Client: The target is UPF0262 protein DA69_07860, with this sequence: MSATHKLTAIEIDNASLPAATAEIEHERRVAIFDLVEQNRFVPEGAAGGPYALKLSSQDNRLAFEITGPDFSRTHVLSLTPMKTVIRDYGLICESYYEALRGSSPSQIESVDMGRRGLHNEGAALLKARLEGKVEMDQETARRLFTLVCALYRRG

The starting minibinder is: MTRAELVRRIGKAIEKYAKAFHPEVYKEYLKVKPLFENAENLSVEDMRAILNLMDSINKSVGVKGLFVGDPENMSAYSQLMFALQEAVKEAQ

A model of the two together, with the target as the first chain:
């Protein structure tokens, strides 16, 4: 018997998004790889998975199209409440990568603490936006937040 | 986490993502894979070899290219880098 409350496939509707650089395309692919590898994803009203997720974006809204055995549901969320944390997470990740190239251990640790804080904040906001629609554990929410950030990164 | 635990964790993480996405990193990782598998018994030169791989990663694909979205692996990576740098410095 398999654990069935799990995403096993994630697709991005690229036609709904601005063209991505090769770097951004890679970030999306790694984020999908991580999320699919291990997650807990429980759509409200679903008897069981596994599930496929299609993400598409229009006008600062993100559509979550969820399909599973005898289950289909689309949720559309405004990302306006998350714009600041999405931007700040991207910026601090870049600072973290630069710090690894030559900063002191204490400076690297300071940036890493900030990065983890923003990541947790973004995950919590996304989880709250999906409350009553999809239940996720914290690690799944963190990985989904990373993917959302990669969708909205300007190249 | 102890240094040995960090070595094991980061070795597994590098192998997983490099095999999937970064064949040049994977090729370099394979040269030092036995060191990651023998984490309890690393010499100073073994620790230098691991640091050299990590520096190569930082200057090429980066932690971002390797560990996108996994704050636990990113944190463990930086902690290992610090622990190895300290151990090598103390042996000088």
């Amino acid at each position: 018997m398999s654990a069935t409350h799990k995403l096993t496939a994630i697709e991005i509707d690229n036609a709904s998004l601005p063209a991505a650089t090769a770097e951004i395309e890679h970030e999306r692919r790694v984020a999908i790889f991580d999320l699919v590898e291990q997650n807990r994803f429980v759509p409200e009203g679903a008897a069981g998975g596994p599930y496929a997720l299609k993400l598409s974006s229009q006008d600062n809204r993100l559509a979550f199209e969820i399909t599973g055995p005898d289950f289909s549901r689309t949720h559309v969320l405004s990302l306006t409440p998350m714009k600041t944390v999405i931007r700040d997470y991207g910026l601090i990740c870049e600072s973290y990568y630069e710090a690894l190239r030559g900063s002191s251990p204490s400076q690297i640790e300071s940036v890493d603490m900030g990065r983890r804080g923003l990541h947790n904040e973004g995950a919590a906001l996304l989880k709250a936006r999906l409350e009553g629609k999809v239940e996720m554990d914290q690690e799944t929410a963190r990985r989904l937040f990373t993917l959302v950030c990669a969708l909205y990164r300007r190249g | 986490m102890t240094r040995a635990e960090l070595v094991r964790r980061i070795g597994k993480a590098i192998e997983k993502y490099a095999k999937a996405f970064h064949p040049e990193v994977y090729k370099e990782y394979l040269k030092v894979k036995p060191l990651f598998e023998n984490a309890e018994n690393l010499s100073v030169e073994d620790m230098r070899a691991i640091l050299n791989l990590m520096d190569s990663i930082n200057k090429s694909v980066g932690v971002k290219g390797l560990f996108v979205g996994d704050p636990e692996n990113m944190s463990a990576y930086s902690q290992l880098m610090f622990a190895l740098q300290e151990a090598v410095k103390e042996a000088q």

Consultant: Every structure and effect described here comes from a computed prediction of the interface, not from measurement.

Client: What does the binder substitution K64->H do?

Consultant: This candidate ties with the starting design in silico, so the start remains the incumbent. K64, in a binder loop, forms salt bridges with the target's E23 and E27 but sits near its positive R153. Histidine keeps the contact with target Y97 and hydrogen-bonds to E23. Relief from repulsion may offset the lost bridges.

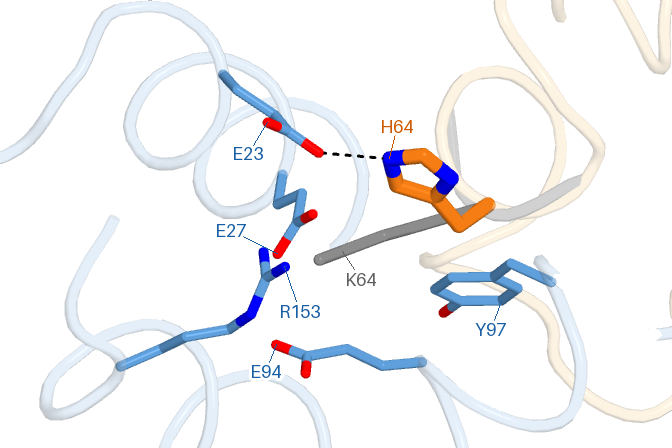
K64->H near target E23, E27, Y97 and R153, with the old side chain gray, the new one orange and target residues blue. Dashes in these pictures mark polar contacts in a single prediction; the text goes by what most predictions agree on, which may be fewer bonds.

Client: What about A20->L in helix 1, with L66->Y in the loop?

Consultant: The pair underperforms in silico. Leucine reaches target V30 as well as the F33 that alanine touches, but the binder's F21 loses H26, R29 and V30. Position 66 only grazes V30 either way. Leucine may crowd its neighbor out, though neither substitution is isolated.

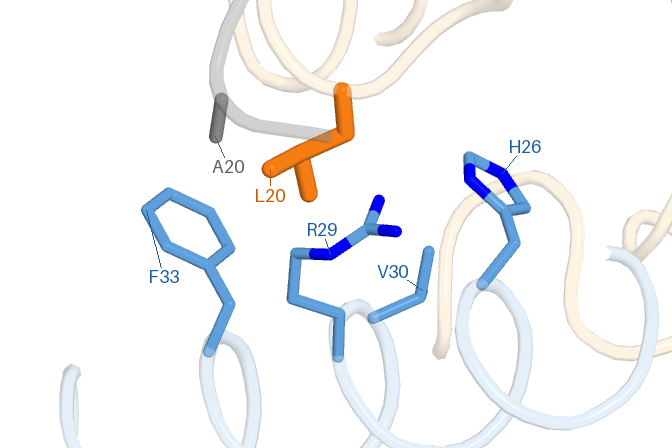
A20->L near target H26, R29, V30 and F33, with the old binder overlaid on the new pose.

Client: And Y29->F in helix 2, with S78->W in helix 4?

Consultant: This candidate outperforms the incumbent in silico and replaces it. Binder position 29 has no lasting target contact before or after, while position 78 goes from brushing target Y96, L100 and I108 to brushing L100 and P105. The binder repositions, its P71 moving a backbone hydrogen bond from target R115 to Y96 and its K16 gaining a salt bridge to D34. Neither substitution can take the credit alone.

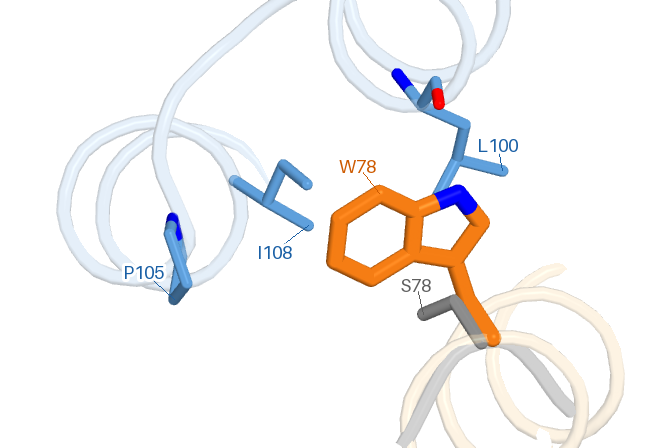
S78->W near target L100, P105 and I108, with the old binder overlaid on the new pose.

Client: What if that tryptophan then changes, W78->N?

Consultant: In silico the two are about level, and W78 stays. Asparagine trades light nonpolar contacts for a hydrogen bond to target Y96. A large ring therefore seems unnecessary here.

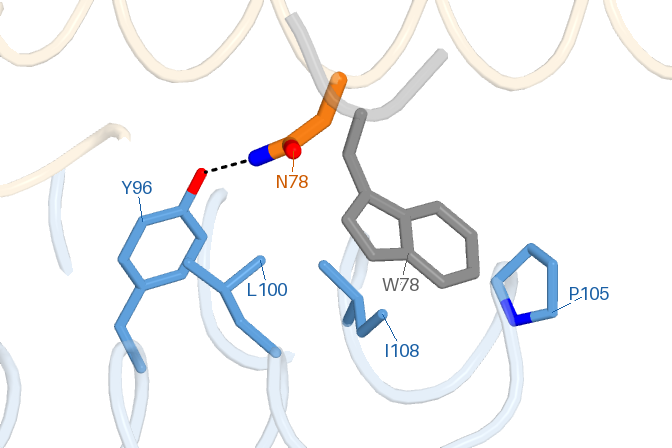
W78->N near target Y96, L100, P105 and I108.

Client: How do K16->G in helix 1 and K64->R fare?

Consultant: They underperform by a wide margin in silico. K16 lies against target F33 and forms salt bridges with D34 and E37, whereas glycine keeps only a trace of the F33 contact and can destabilize a helix. Arginine at 64 still pairs with target E94, and exchanges E23 for E27. I suspect the glycine, without being able to separate the two.

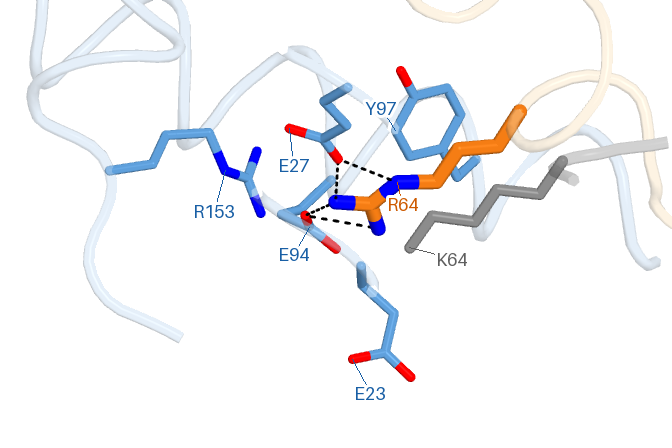
K64->R near target E23, E27, E94, Y97 and R153.

Client: What about V68->Y and G69->V, both in the loop?

Consultant: The candidate underperforms in silico. V68 nestles against target H26, E27 and V30, of which tyrosine retains only E27. Valine at 69 adds contacts with V30, A31, D34 and T146 where glycine had almost none, but these apparently do not compensate.

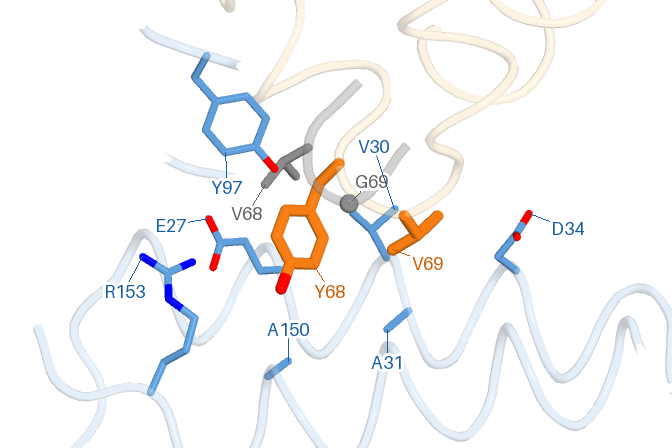
V68->Y and G69->V near target E27, V30, A31, D34 and Y97.

Client: And F21->Y in helix 1?

Consultant: In silico it underperforms severely, and the binder can no longer be placed reliably. F21 sits among target H26, R29, V30 and F33. Tyrosine adds only a hydroxyl, which suggests the site lacks room or a hydrogen-bond partner for it.

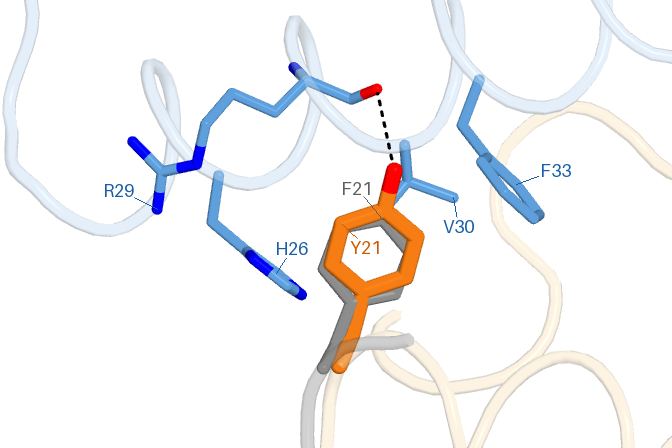
F21->Y near target H26, R29, V30 and F33.

Client: What happens with Y17->H in helix 1 and S75->K in helix 4?

Consultant: Together they greatly underperform in silico, leaving the binding mode uncertain. Y17 rests on target V30 and hydrogen-bonds to D34, which the shorter histidine may not manage. S75 only skims target Y96 and L100, but a lysine could be repelled by arginines in that region. Either might be responsible.

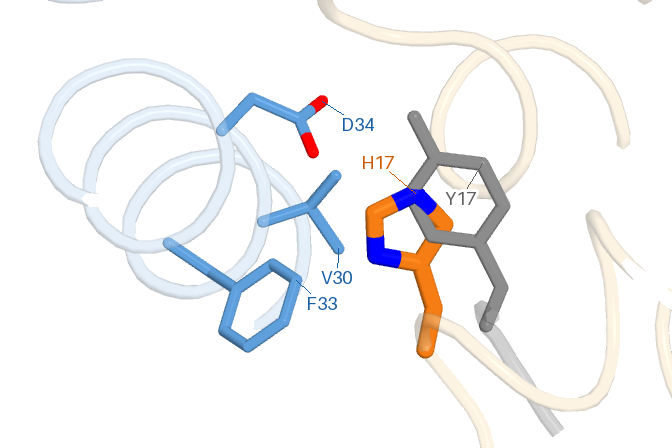
Y17->H near target V30, F33 and D34.

Client: What does K16->E do?

Consultant: This candidate underperforms heavily in silico. The salt bridges to target D34 and E37 disappear, along with the F33 contact, and the new carboxylate faces the negative E37. As with glycine, the likely lesson is that this acidic patch wants a positive partner.

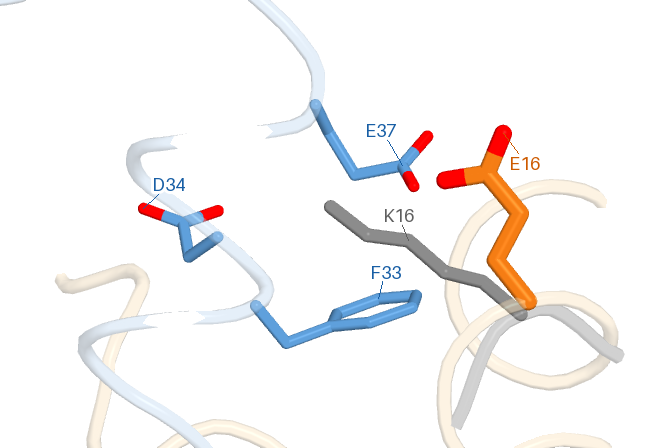
K16->E near target F33, D34 and E37.

Client: And V68->A?

Consultant: It underperforms the incumbent in silico. Alanine still touches target E27 and V30 but loses H26. With the tyrosine candidate, this hints that valine is about the size the space accommodates.

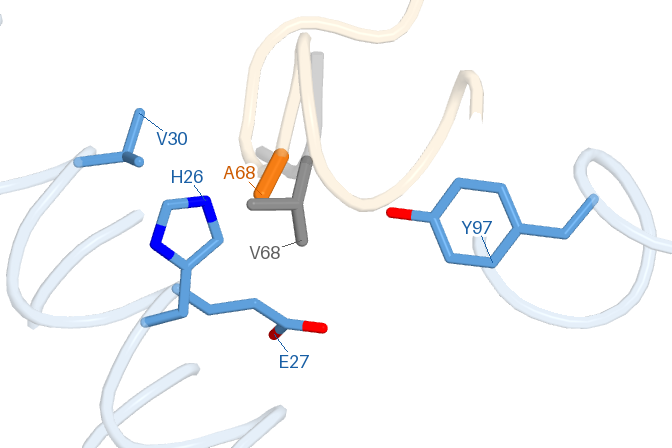
V68->A near target H26, E27, V30 and Y97.

Client: How about K16->E combined with E72->K in helix 4?

Consultant: The combination sharply underperforms in silico. E16 touches target F33 but again confronts E37. Binder E72 had salt bridges with target R115 and R142, while lysine finds E139 at the cost of sitting near R142. Since K16->E does so poorly alone, the effect of K72 is unclear.

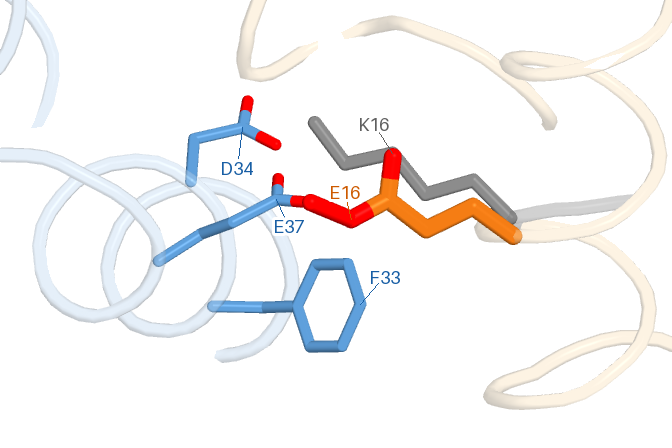
K16->E near target F33, D34 and E37.

Client: What of Y17->R with F21->V?

Consultant: This candidate underperforms drastically in silico, and no dependable arrangement of the complex emerges. Both rings that cover target V30 are gone. Arginine could in principle pair with D34, but valine probably cannot span H26 to F33 as phenylalanine does.

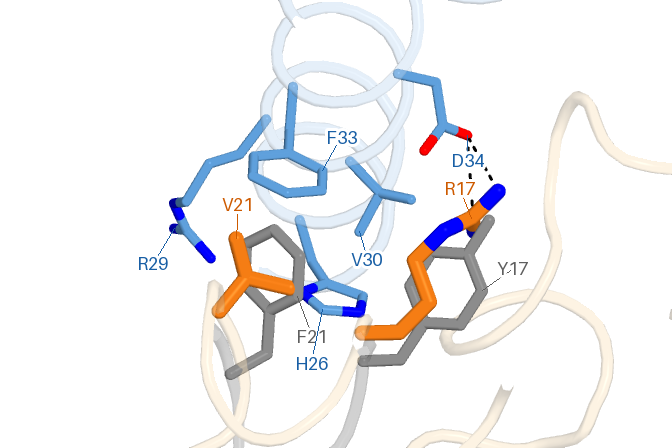
Y17->R and F21->V near target H26, R29, V30, F33 and D34.

Client: And A20->M?

Consultant: In silico, it underperforms by a long way. Methionine extends beyond target F33 to H26 and R29, but the binder moves and its F21 loses R29, V30 and F33. As with leucine, a larger residue at 20 seems to gain contacts at F21's expense.

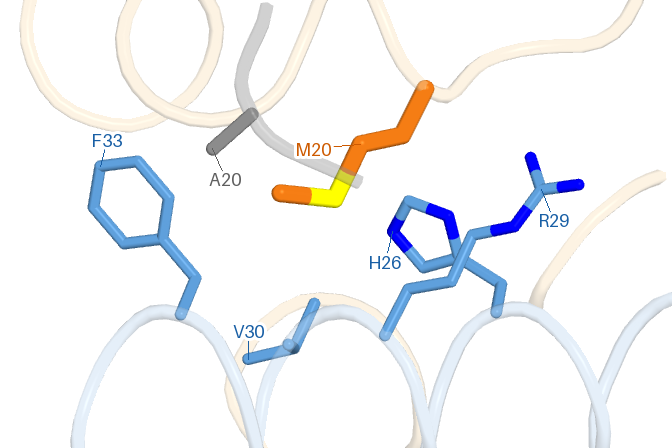
A20->M near target H26, R29, V30 and F33, with the old binder overlaid on the new pose.

Client: What about F21->V with P71->W in helix 4?

Consultant: The pair underperforms badly in silico, and the prediction cannot settle on a placement. Valine removes the ring lying against target V30 and F33, while tryptophan brings bulk to where proline meets Y96 and R115. Every candidate replacing F21 has had this problem, so the result says little about tryptophan.

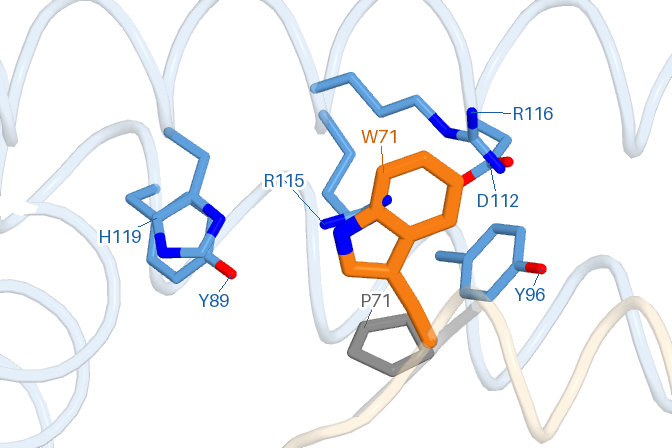
P71->W near target Y96, R115, R116 and H119, with the variant overlaid on the earlier design's pose.

Client: How does A20->S with G69->Y compare?

Consultant: It strongly underperforms in silico. Serine gives up target F33 and only brushes H26, while tyrosine, like the glycine before it, hardly engages Y97. The binder settles differently, and its F21 loses H26 and R29. Serine is small, so polarity might matter at 20 as well as size, but the tyrosine could equally be the cause.

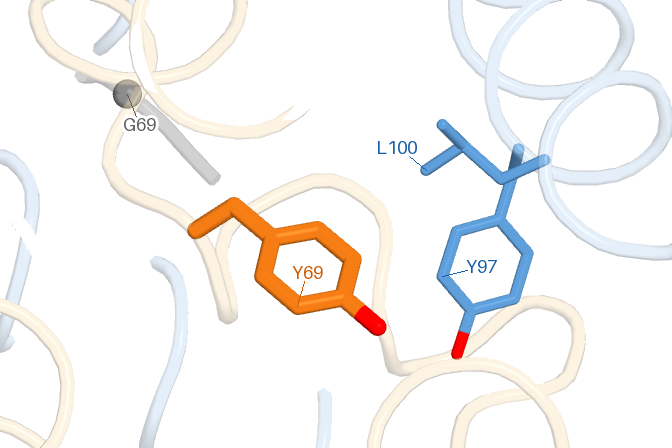
G69->Y near target Y97 and L100, with the old binder overlaid on the new pose.

Client: And P71->D?

Consultant: This candidate outperforms the incumbent by a wide margin in silico and takes its place. Proline touched target Y96 and R115 but offered no charge. With the binder repositioned, aspartate forms salt bridges with R115 and R142 and hydrogen-bonds to H119, while its backbone bonds to R116. Binder M74 takes over the backbone bond to Y96. Matching this basic cluster plausibly explains the gain, even though binder K16 loses its bridge to D34 and E72 its bridge to R115.

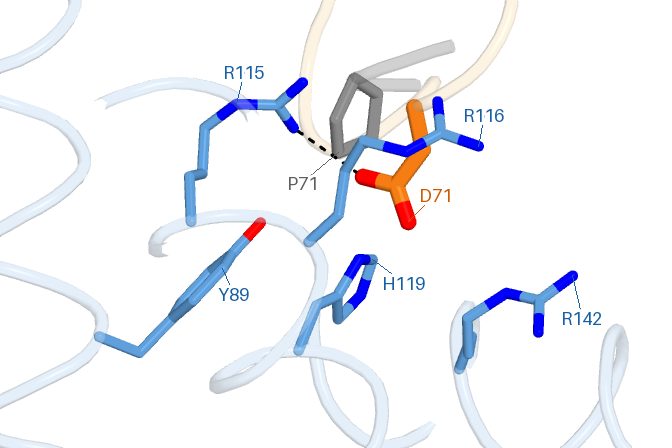
P71->D near target R115, R116, H119 and R142, with the old binder overlaid on the new pose.

Client: What does G69->I do in that design?

Consultant: It underperforms the new incumbent substantially in silico. Glycine scarcely meets the target, whereas isoleucine contacts A31, R143 and T146, so the contacts do not explain the decline. The loop may need glycine's backbone freedom, which would also fit the valine and tyrosine candidates.

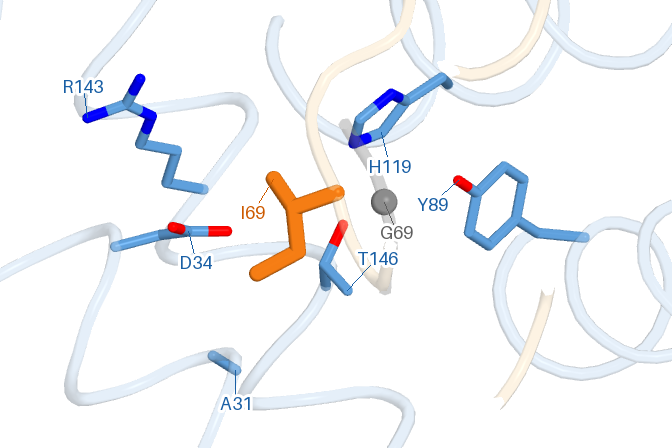
G69->I near target A31, R143 and T146.

Client: And V68->A, now with D71 present?

Consultant: Here it underperforms greatly in silico. Alanine keeps target E27 and V30, yet binder D71, E72 and S75 each lose a polar interaction with R116. Valine may help position the loop leading into helix 4, though the local contacts do not account for so large a drop.

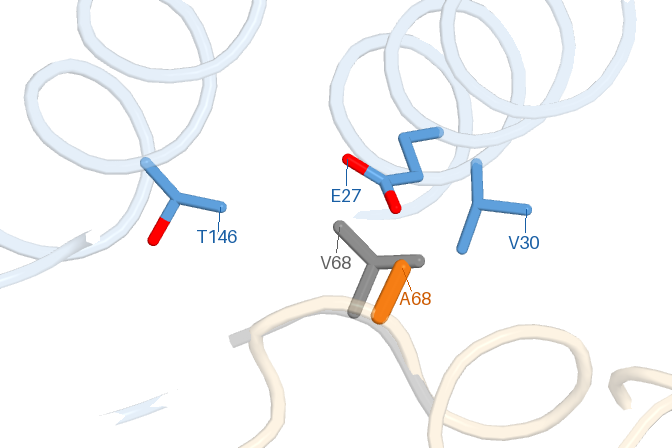
V68->A near target E27, V30 and T146.

Client: Which design is best overall?

Consultant: The one carrying Y29->F, S78->W and P71->D. It far outperforms the start in silico, and its interface is predicted with confidence. Its sequence is: MTRAELVRRIGKAIEKYAKAFHPEVYKEFLKVKPLFENAENLSVEDMRAILNLMDSINKSVGVKGLFVGDDENMSAYWQLMFALQEAVKEAQ

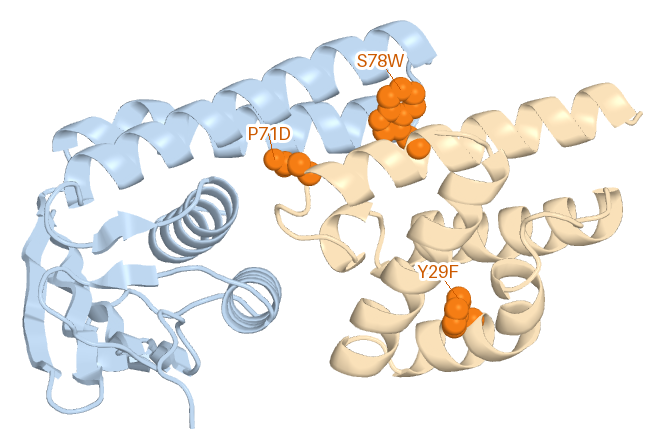
The final complex, with the target pale blue, the binder pale orange and side chains that differ from the start as orange spheres.

Client: So what does this target want from a binder?

Consultant: The predictions favor a snug aromatic fit around target V30 and F33, supplied by binder F21 and Y17, with Y17 also hydrogen-bonding to D34. Beside them, they favor a small alanine at 20 and a positive lysine at 16 facing target E37. In the binder's loop, they prefer valine at 68 and glycine at 69, while 64 accepts lysine or histidine.

On helix 4, they favor aspartate at 71 for the target's R115, R116, H119 and R142 cluster. Binder E72 and S75 add polar contacts with R116, and M74, W78 and F82 cover the surface around target Y96, L100 and I108, although asparagine did as well at 78 before D71 arrived.

The predictions argue against replacing F21, even with tyrosine, and against an acid at 16, bulk at 20 or 69, and shrinking 68. Extra contacts alone are no sign of progress, especially when they displace an existing anchor.